# Point mutations in a nanobody against an actinomycete carboxypeptidase

Target (an actinomycete carboxypeptidase, possibly just one domain): MATQTYTVNAWTPKGFYQPIDMGGVLNTVKAGSTVPAKFELFAGATELTDTSVVSMGVRPIQCSLLAVQDSIDITATGNTSLRYDSTGGQYIYNWKTPNMPGSCFQLTMTAADGSHIDANFKLK

Starting nanobody (VHH): QVQLQESGGGLVQAGGSLRLSCAASGSIDSDDVLTWYRQAPGKQREWVATMFDAGHKAYASSVEGRFTLSRDNAKNTVYLQMNSLKPEDTAVYYCNLDTESGSYWGQGTQVTVSS

In silico complex, binder last:
């Protein structure tokens, strides 16, 4: 008989907050512009603030399919950093988009418990 | 650091207009992003509008068509022109500047719209 440890608490991400649109739509932004991706992360009622439990990723997607390609291509770009803004009470990832007009990307936040949120972008 | 100062709030009748200013203590870089939020007593902070670098703008659906962002780079100031004000626009309005070095907040300016 195998002994199992059961973990029942999943973290709850909230965001990415406006002006980023969620739900699979493409956010159109000027190529090379900075997108401040803001979000919160909760373990039950407790807000998490440690940046070490969050991973940010950017990968190319096909604009016409709005889907991530099967291959895993993660591109971290330029002058970007993840912070917890204690004044605003939220995580911030300032994503400097590449100067690639016409290209589409997916921004993903992945938490250490495996939960994630995604937003899709088209650069113009 | 950057210091932000909001101004232009006040009391106005419904249907009236106000222009809020967010002045920065230093240059606002072309890559910096300025956002207006508002918060009514006992409510969560609500996103109002964002000016991205190069002048791209986004608005919350509740204010689109009534509120307009503009920028004066010589004065390091972003404006929020608020027209057709409604009692539900009553709140403290905050500006927030996101830069490579950090995220900065003003102290807020009160807007009160009487019916």
């Amino acid at each position: 008989m195998a002994t199992q440890t059961y973990t029942v608490n999943a973290w709850t991400p909230k965001g990415f907050y406006q002006p980023i649109d969620m739900g699979g739509v493409l956010n159109t932004v000027k190529a090379g512009s900075t997108v401040p991706a803001k979000f919160e992360l909760f373990a039950g009622a407790t807000e998490l603030t440690d940046t070490s439990v969050v991973s940010m990723g950017v990968r190319p997607i096909q604009c016409s399919l709005l889907a991530v390609q099967d291959s895993i291509d993660i591109t971290a770009t330029g002058n970007t950093s993840l912070r917890y803004d204690s004044t605003g009470g939220q995580y911030i990832y300032n994503w400097k988009t590449p100067n690639m007009p016409g290209s589409c990307f997916q921004l993903t936040m992945t938490a250490a418990d495996g939960s994630h949120i995604d937003a899709n972008f088209k650069l113009k | 650091q950057v210091q932000l100062q909001e101004s232009g709030g006040g009391l106005v009748q419904a249907g009236g207009s106000l222009r809020l200013s967010c002045a920065a203590s230093g240059s606002i870089d072309s890559d910096d992003v300025l956002t207006w939020y508002r918060q009514a007593p006992g409510k969560q902070r609500e996103w109002v509008a964002t000016m991205f670098d190069a002048g791209h703008k986004a608005y919350a659906s509740s204010v689109e068509g009534r509120f307009t962002l503009s920028r004066d780079n010589a004065k390091n100031t972003v404006y929020l022109q608020m027209n057709s004000l409604k009692p539900e626009d009553t709140a403290v309005y905050y500006c927030n500047l996101d830069t490579e070095s950090g995220s900065y907040w003003g102290q807020g300016t009160q807007v009160t719209v009487s019916s």

The target site was a set of strands carrying Lys30, Ser33, Thr34, Pro36, Lys38, Arg83, Asp85, Ile92, Asn94 and Lys96, bordered by loops containing Gln18, Pro19, Thr87 and Gly88. The nanobody met it with all three CDRs and several framework residues. Numbering is sequential along each chain and follows no antibody scheme.

Every structure here, and every gain, loss or tie, was computed rather than measured. Each mutant was compared with the parent sequence, meaning the best design up to that point.

## Ser103→Arg

Ser103, in the nanobody's CDR3, lay against the target's Asp85 and hydrogen bonded to it. With arginine there, predicted affinity was much lower, and no reliable binding pose emerged. Pairing with Asp85 looks attractive on paper, but the target's Lys38 and Arg83 were also nearby, so a long cation may have been both crowded and repelled.

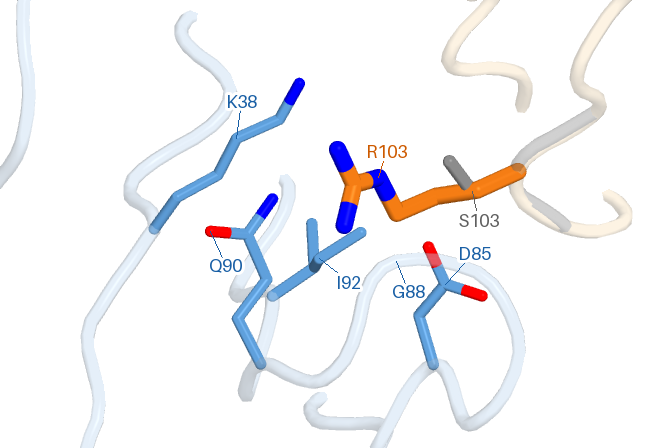
Ser103→Arg overlaid on the parent's pose near target Lys38, Asp85 and Ile92, with the old side chain gray, the new one orange and target residues blue. Each close-up shows one of several predicted models, with close polar atoms joined by dashes; some don't hold up in repeat predictions, and the text doesn't count them.

## Thr50→Trp

CDR2's Thr50 rested on the target's Pro19. Tryptophan was predicted to be very harmful, leaving the complex without a convincing model. Nanobody Trp47 and Phe52 already contacted that proline, and there was probably no room for another large ring.

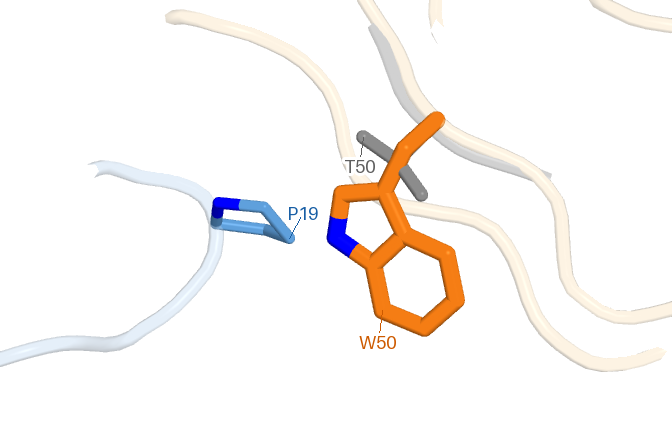
Thr50→Trp beside target Pro19, shown on the parent's pose.

## Ser103→Lys

This mutant put lysine in place of the serine that hydrogen bonded to target Asp85. It was expected to hurt badly, and its placement on the target was uncertain. Lysine and arginine share length and positive charge, so either property could explain why both fared worse than serine.

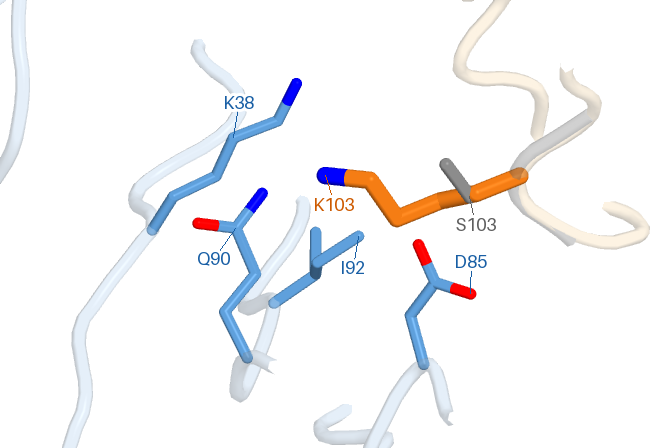
Ser103→Lys on the parent's pose, with target Lys38, Asp85, Gln90 and Ile92.

## Asp31→Arg + Ala54→Ser + Asp98→Glu

Nanobody Asp31 formed a salt bridge with target Lys96, and Ala54 leaned on Lys30. Asp98 contacted the target's Pro36 and made a second salt bridge, with Lys38. Together, the mutations lowered predicted affinity sharply and gave no trustworthy pose. Reversing the charge opposite Lys96 is an obvious suspect, although the longer glutamate could also have misaligned the Lys38 bridge. No single mutation can be blamed from this combination.

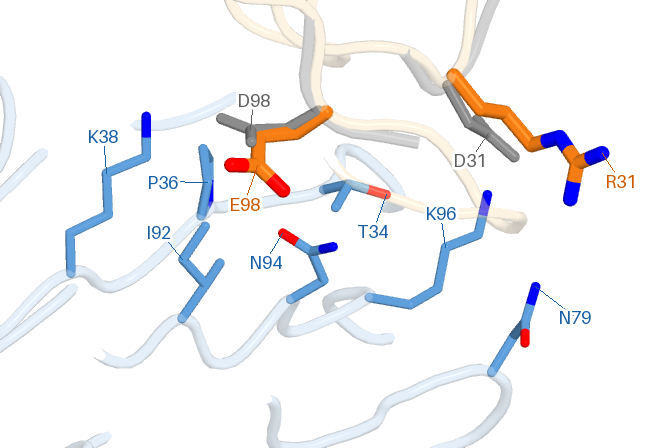
Asp31→Arg and Asp98→Glu laid onto the parent's pose, near target Pro36, Lys38, Asn94 and Lys96.

## Val33→Ile

Val33 in CDR1 made a nonpolar contact with the target's Pro36. Isoleucine added only one carbon, yet it was predicted to be strongly harmful, and the binding mode became uncertain. The fit against the rigid proline may already have been snug.

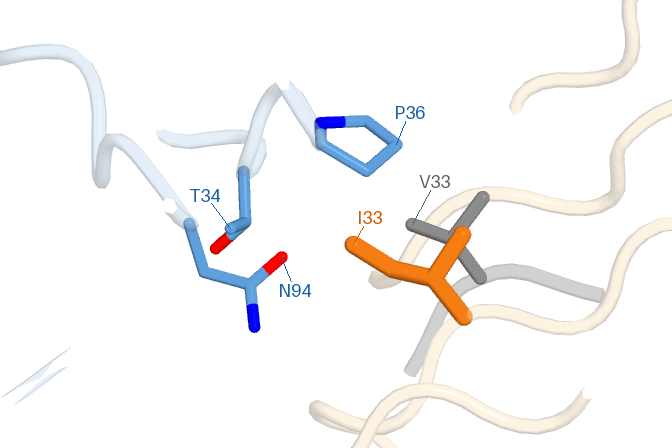
Val33→Ile with target Thr34, Pro36 and Asn94.

## Asp53→His

Asp53 in CDR2 sat against target Ser33 and hydrogen bonded to the backbone of Thr34. Predicted affinity fell steeply with histidine, for which no dependable pose was found. A bulkier, mostly neutral ring would plausibly suit this strand less well than a compact acid, especially with target Lys30 close by.

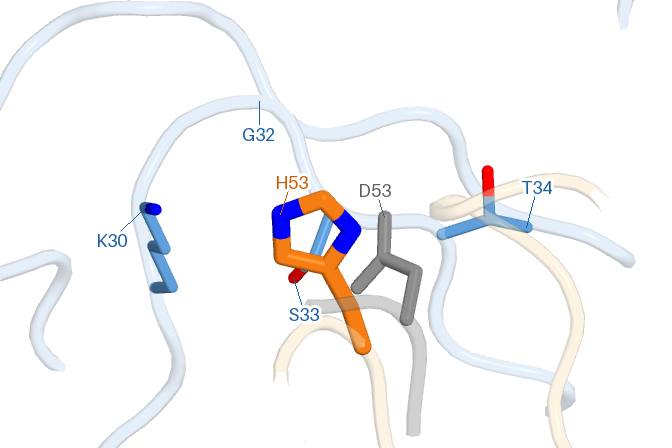
Asp53→His next to target Lys30, Ser33 and Thr34.

## Asp98→Met

Here the CDR3 aspartate that touched target Pro36 and paired with Lys38 was mutated alone. Methionine was expected to hurt a great deal, and the model could not settle on a complex. It could offer nonpolar contact but no salt bridge, which suggests that the charge pairing mattered more.

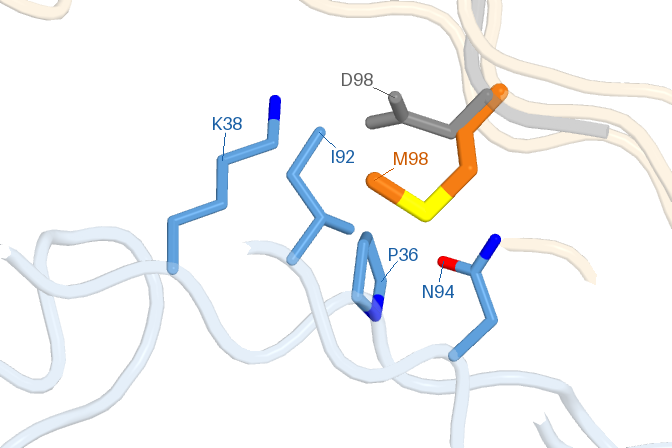
Asp98→Met superimposed on the parent's pose, among target Pro36, Lys38, Ile92 and Asn94.

## Val33→Leu

Leucine replaced the CDR1 valine lying on target Pro36. Predicted affinity was far lower, with no credible pose. Leucine and isoleucine branch differently but are both one carbon larger than valine, so limited space is the simplest reading.

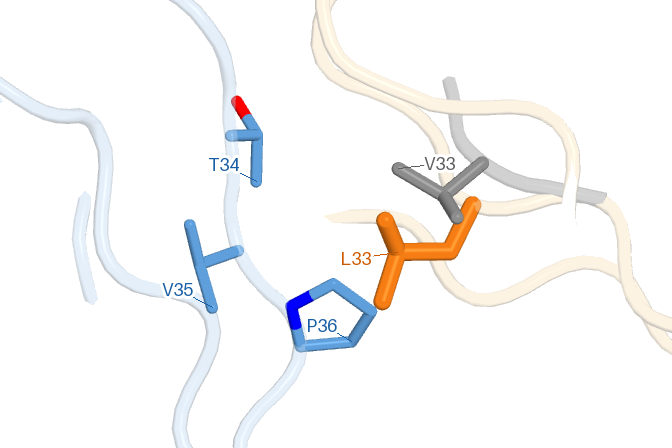
Val33→Leu on the parent's pose, facing target Thr34, Val35 and Pro36.

## Ala58→Gly

Ala58 in CDR2 only grazed the target's Pro19. Removing its methyl group was predicted to be highly harmful and left the pose in doubt. So slight a contact hardly explains this, though glycine may have loosened the nanobody's backbone there.

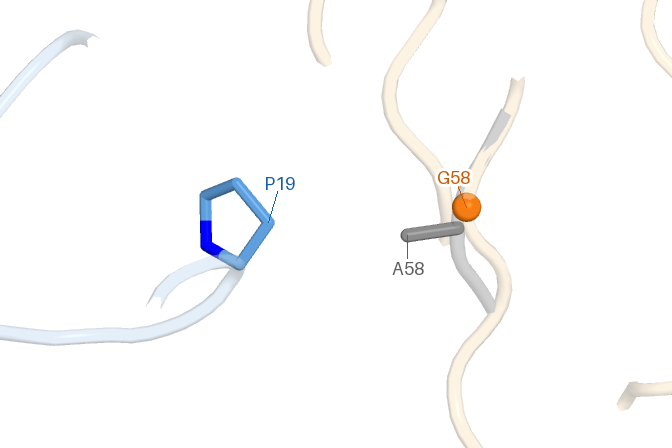
Ala58→Gly near target Pro19.

## Ala58→Ser

The same alanine, at the edge of target Pro19, became serine. This was expected to help, and the mutant became the parent sequence. Ser58 still just brushed Pro19, so the contacts did not explain the gain. Unlike glycine, serine keeps a side chain to restrain the backbone, and its hydroxyl may suit a partly exposed position.

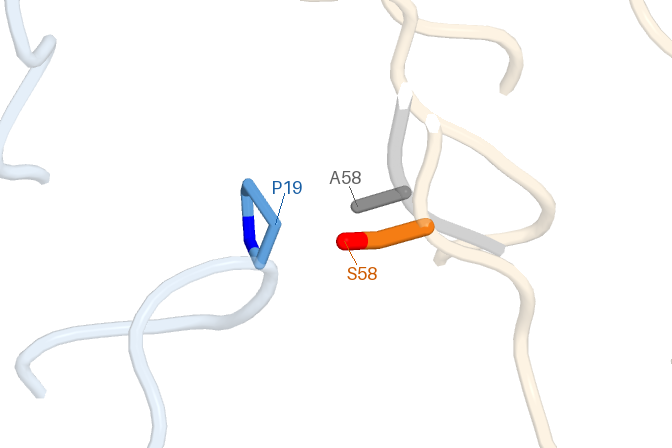
Ala58→Ser alongside target Pro19.

## Thr35→Ile

The nanobody's Thr35, in CDR1, made only marginal contact with target Lys38. Isoleucine brought a large drop in predicted affinity and no well-defined complex. That lysine was held by nanobody Tyr37, Asn96 and Asp98, and a larger nonpolar neighbor may have disturbed this polar cluster.

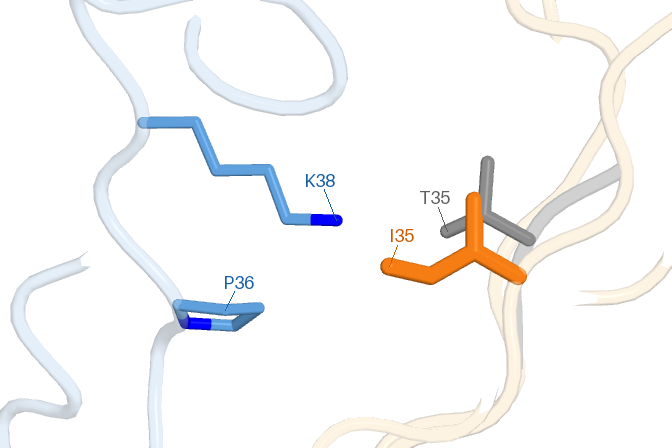
Thr35→Ile near target Pro36 and Lys38.

## Gly102→Asp

Gly102 in CDR3 lay just within reach of the target's Arg83. Predicted affinity was higher with aspartate, so the mutation was carried forward. Residue 102 now made a backbone hydrogen bond to Arg83, and neighboring Ser103 gained a hydrogen bond to it as well. No salt bridge appeared. The benefit probably came from a better-positioned loop, perhaps aided by general attraction between the acid and the arginine.

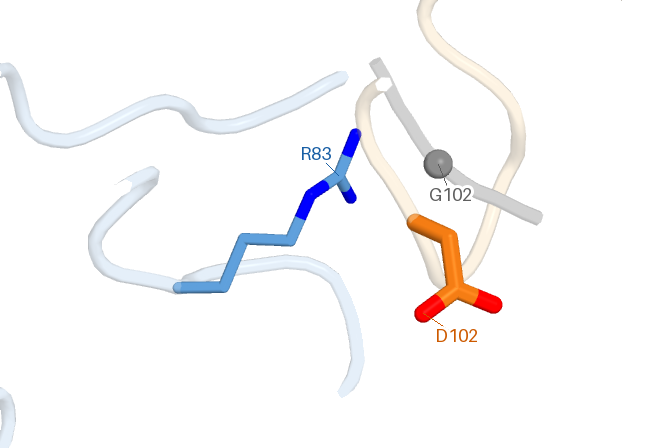
Gly102→Asp beside target Arg83.

## Glu100→Pro

CDR3's Glu100 engaged target Arg83 through a backbone hydrogen bond. Proline was predicted to be helpful and joined the parent sequence. The bond survived, as it can when the residue contributes its carbonyl oxygen, and nanobody Asp31 gained closer contact with target Lys96. Proline may have steadied the loop, though the local contacts showed no clear advantage.

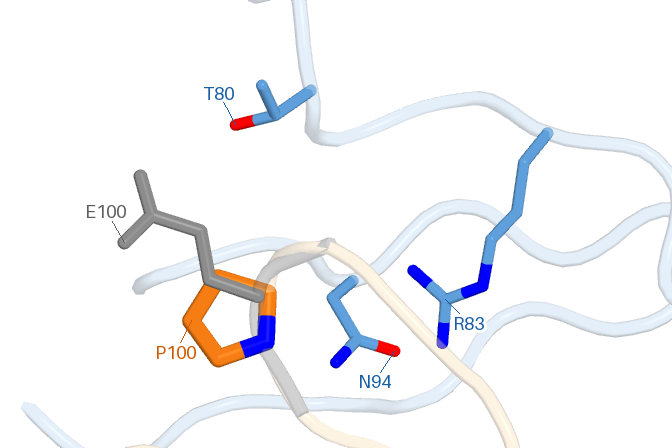
Glu100→Pro with target Thr80, Arg83 and Asn94.

## Gly55→Ser + His56→Ser + Asp102→Glu

In CDR2, Gly55 had no consistent target contact, while His56 lay against the target's Val29 and Lys30. Asp102 had its backbone bond to Arg83. The combination raised predicted affinity, and all three mutations were kept.

Both serines touched Lys30 only lightly, Glu102 preserved the Arg83 bond, and nanobody Asp98 gained a backbone hydrogen bond to target Asn94. Giving up the histidine's contacts may have let CDR3 seat better, but the credit cannot be divided among the mutations.

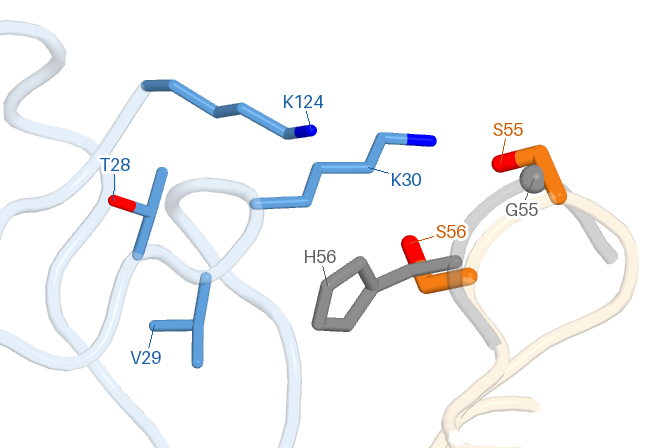
Gly55→Ser and His56→Ser near target Thr28, Val29 and Lys30.

## Ser101→Asp

Ser101 in CDR3 had only a glancing contact with target Arg83. Aspartate was predicted to be harmless but no improvement, so serine stayed. Asp101 was just as peripheral, which suggests that merely adding an acid near this arginine was not enough.

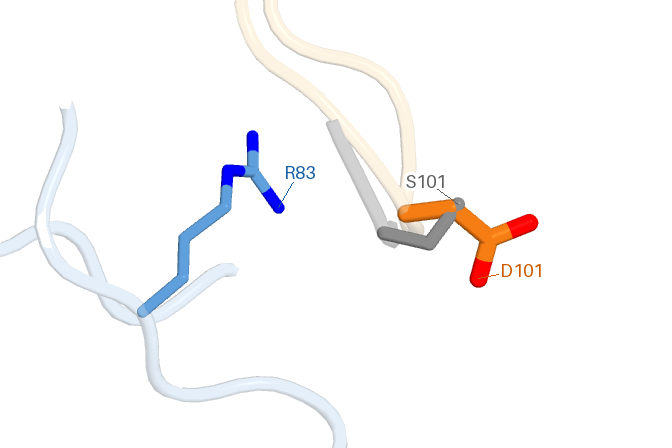
Ser101→Asp near target Arg83.

## Asp53→Lys

By this stage, nanobody Asp53 only skimmed the target's Lys30 and Ser33. Lysine was nevertheless expected to hurt severely, and it yielded no reliable pose. Like histidine, it added bulk and removed a negative charge near target Lys30 and Lys96. The aspartate may have mattered through longer-range attraction or by shaping CDR2.

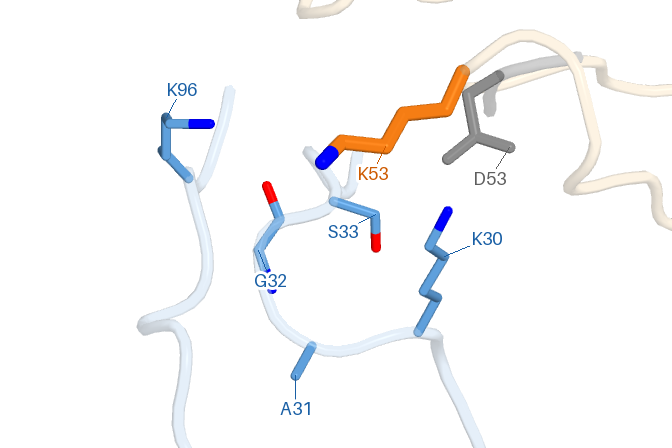
Asp53→Lys placed on the parent's pose, with target Lys30, Ser33 and Lys96.

## Pro100→Glu

This mutant restored the original glutamate in place of the proline, whose backbone bonded to target Arg83. Predicted affinity was essentially unchanged, and the parent sequence kept Pro100. Glutamate made the same backbone bond. Proline's earlier advantage was therefore either dependent on its surroundings, which had since changed, or less secure than it first appeared.

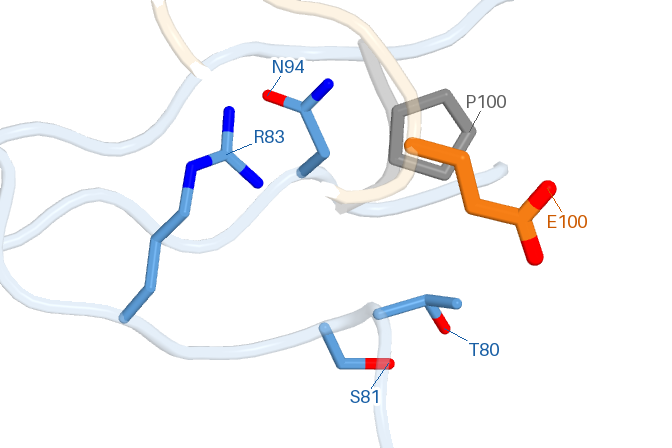
Pro100→Glu with target Thr80, Ser81, Arg83 and Asn94.

## The best design and what the target favors

Best design: QVQLQESGGGLVQAGGSLRLSCAASGSIDSDDVLTWYRQAPGKQREWVATMFDASSKSYASSVEGRFTLSRDNAKNTVYLQMNSLKPEDTAVYYCNLDTPSESYWGQGTQVTVSS

Relative to the start, it carried Gly55→Ser + His56→Ser + Ala58→Ser + Glu100→Pro + Gly102→Glu. Its predicted affinity was far higher, and its interface was modelled with confidence.

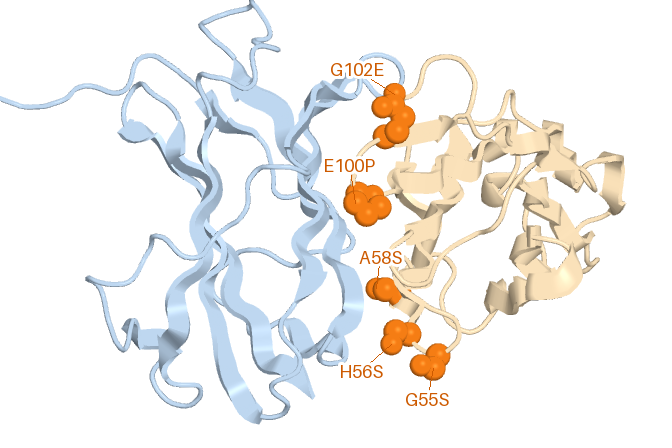
The final complex, with the target pale blue, the nanobody pale orange and the side chains that differ from the start as orange spheres.

The predictions favored short acids facing the target's lysines: nanobody Asp98 at Lys38, supported by Tyr37 and Asn96, and Asp31 at Lys96, although Asp31 was never mutated alone. Asp98 was retained despite lying close to the like charge of target Asp85. Asp53 was also preferred, even when its direct contacts were faint.

The target's prolines called for closely fitted side chains, with nanobody Val33 and Phe52 on Pro36, and Trp47, Thr50 and Phe52 on Pro19. Framework Arg45 and Trp105, neither of which was varied, covered the target's Asp85 to Gly88 stretch.

Target Arg83 and Asn94 were held largely by backbone hydrogen bonds from CDR3 residues 98, 99, 100 and 102. Here the predictions favored an acid at 102 and a small serine at 103, while accepting proline or glutamate at 100 and serine or aspartate at 101. In CDR2 they favored serine at 58, with serines at 55 and 56 supported only as part of a combination.

They argued against extra bulk at nanobody positions 33, 35 and 50, long cations at 53 and 103, loss of the acid at 53 or 98, and glycine at 58.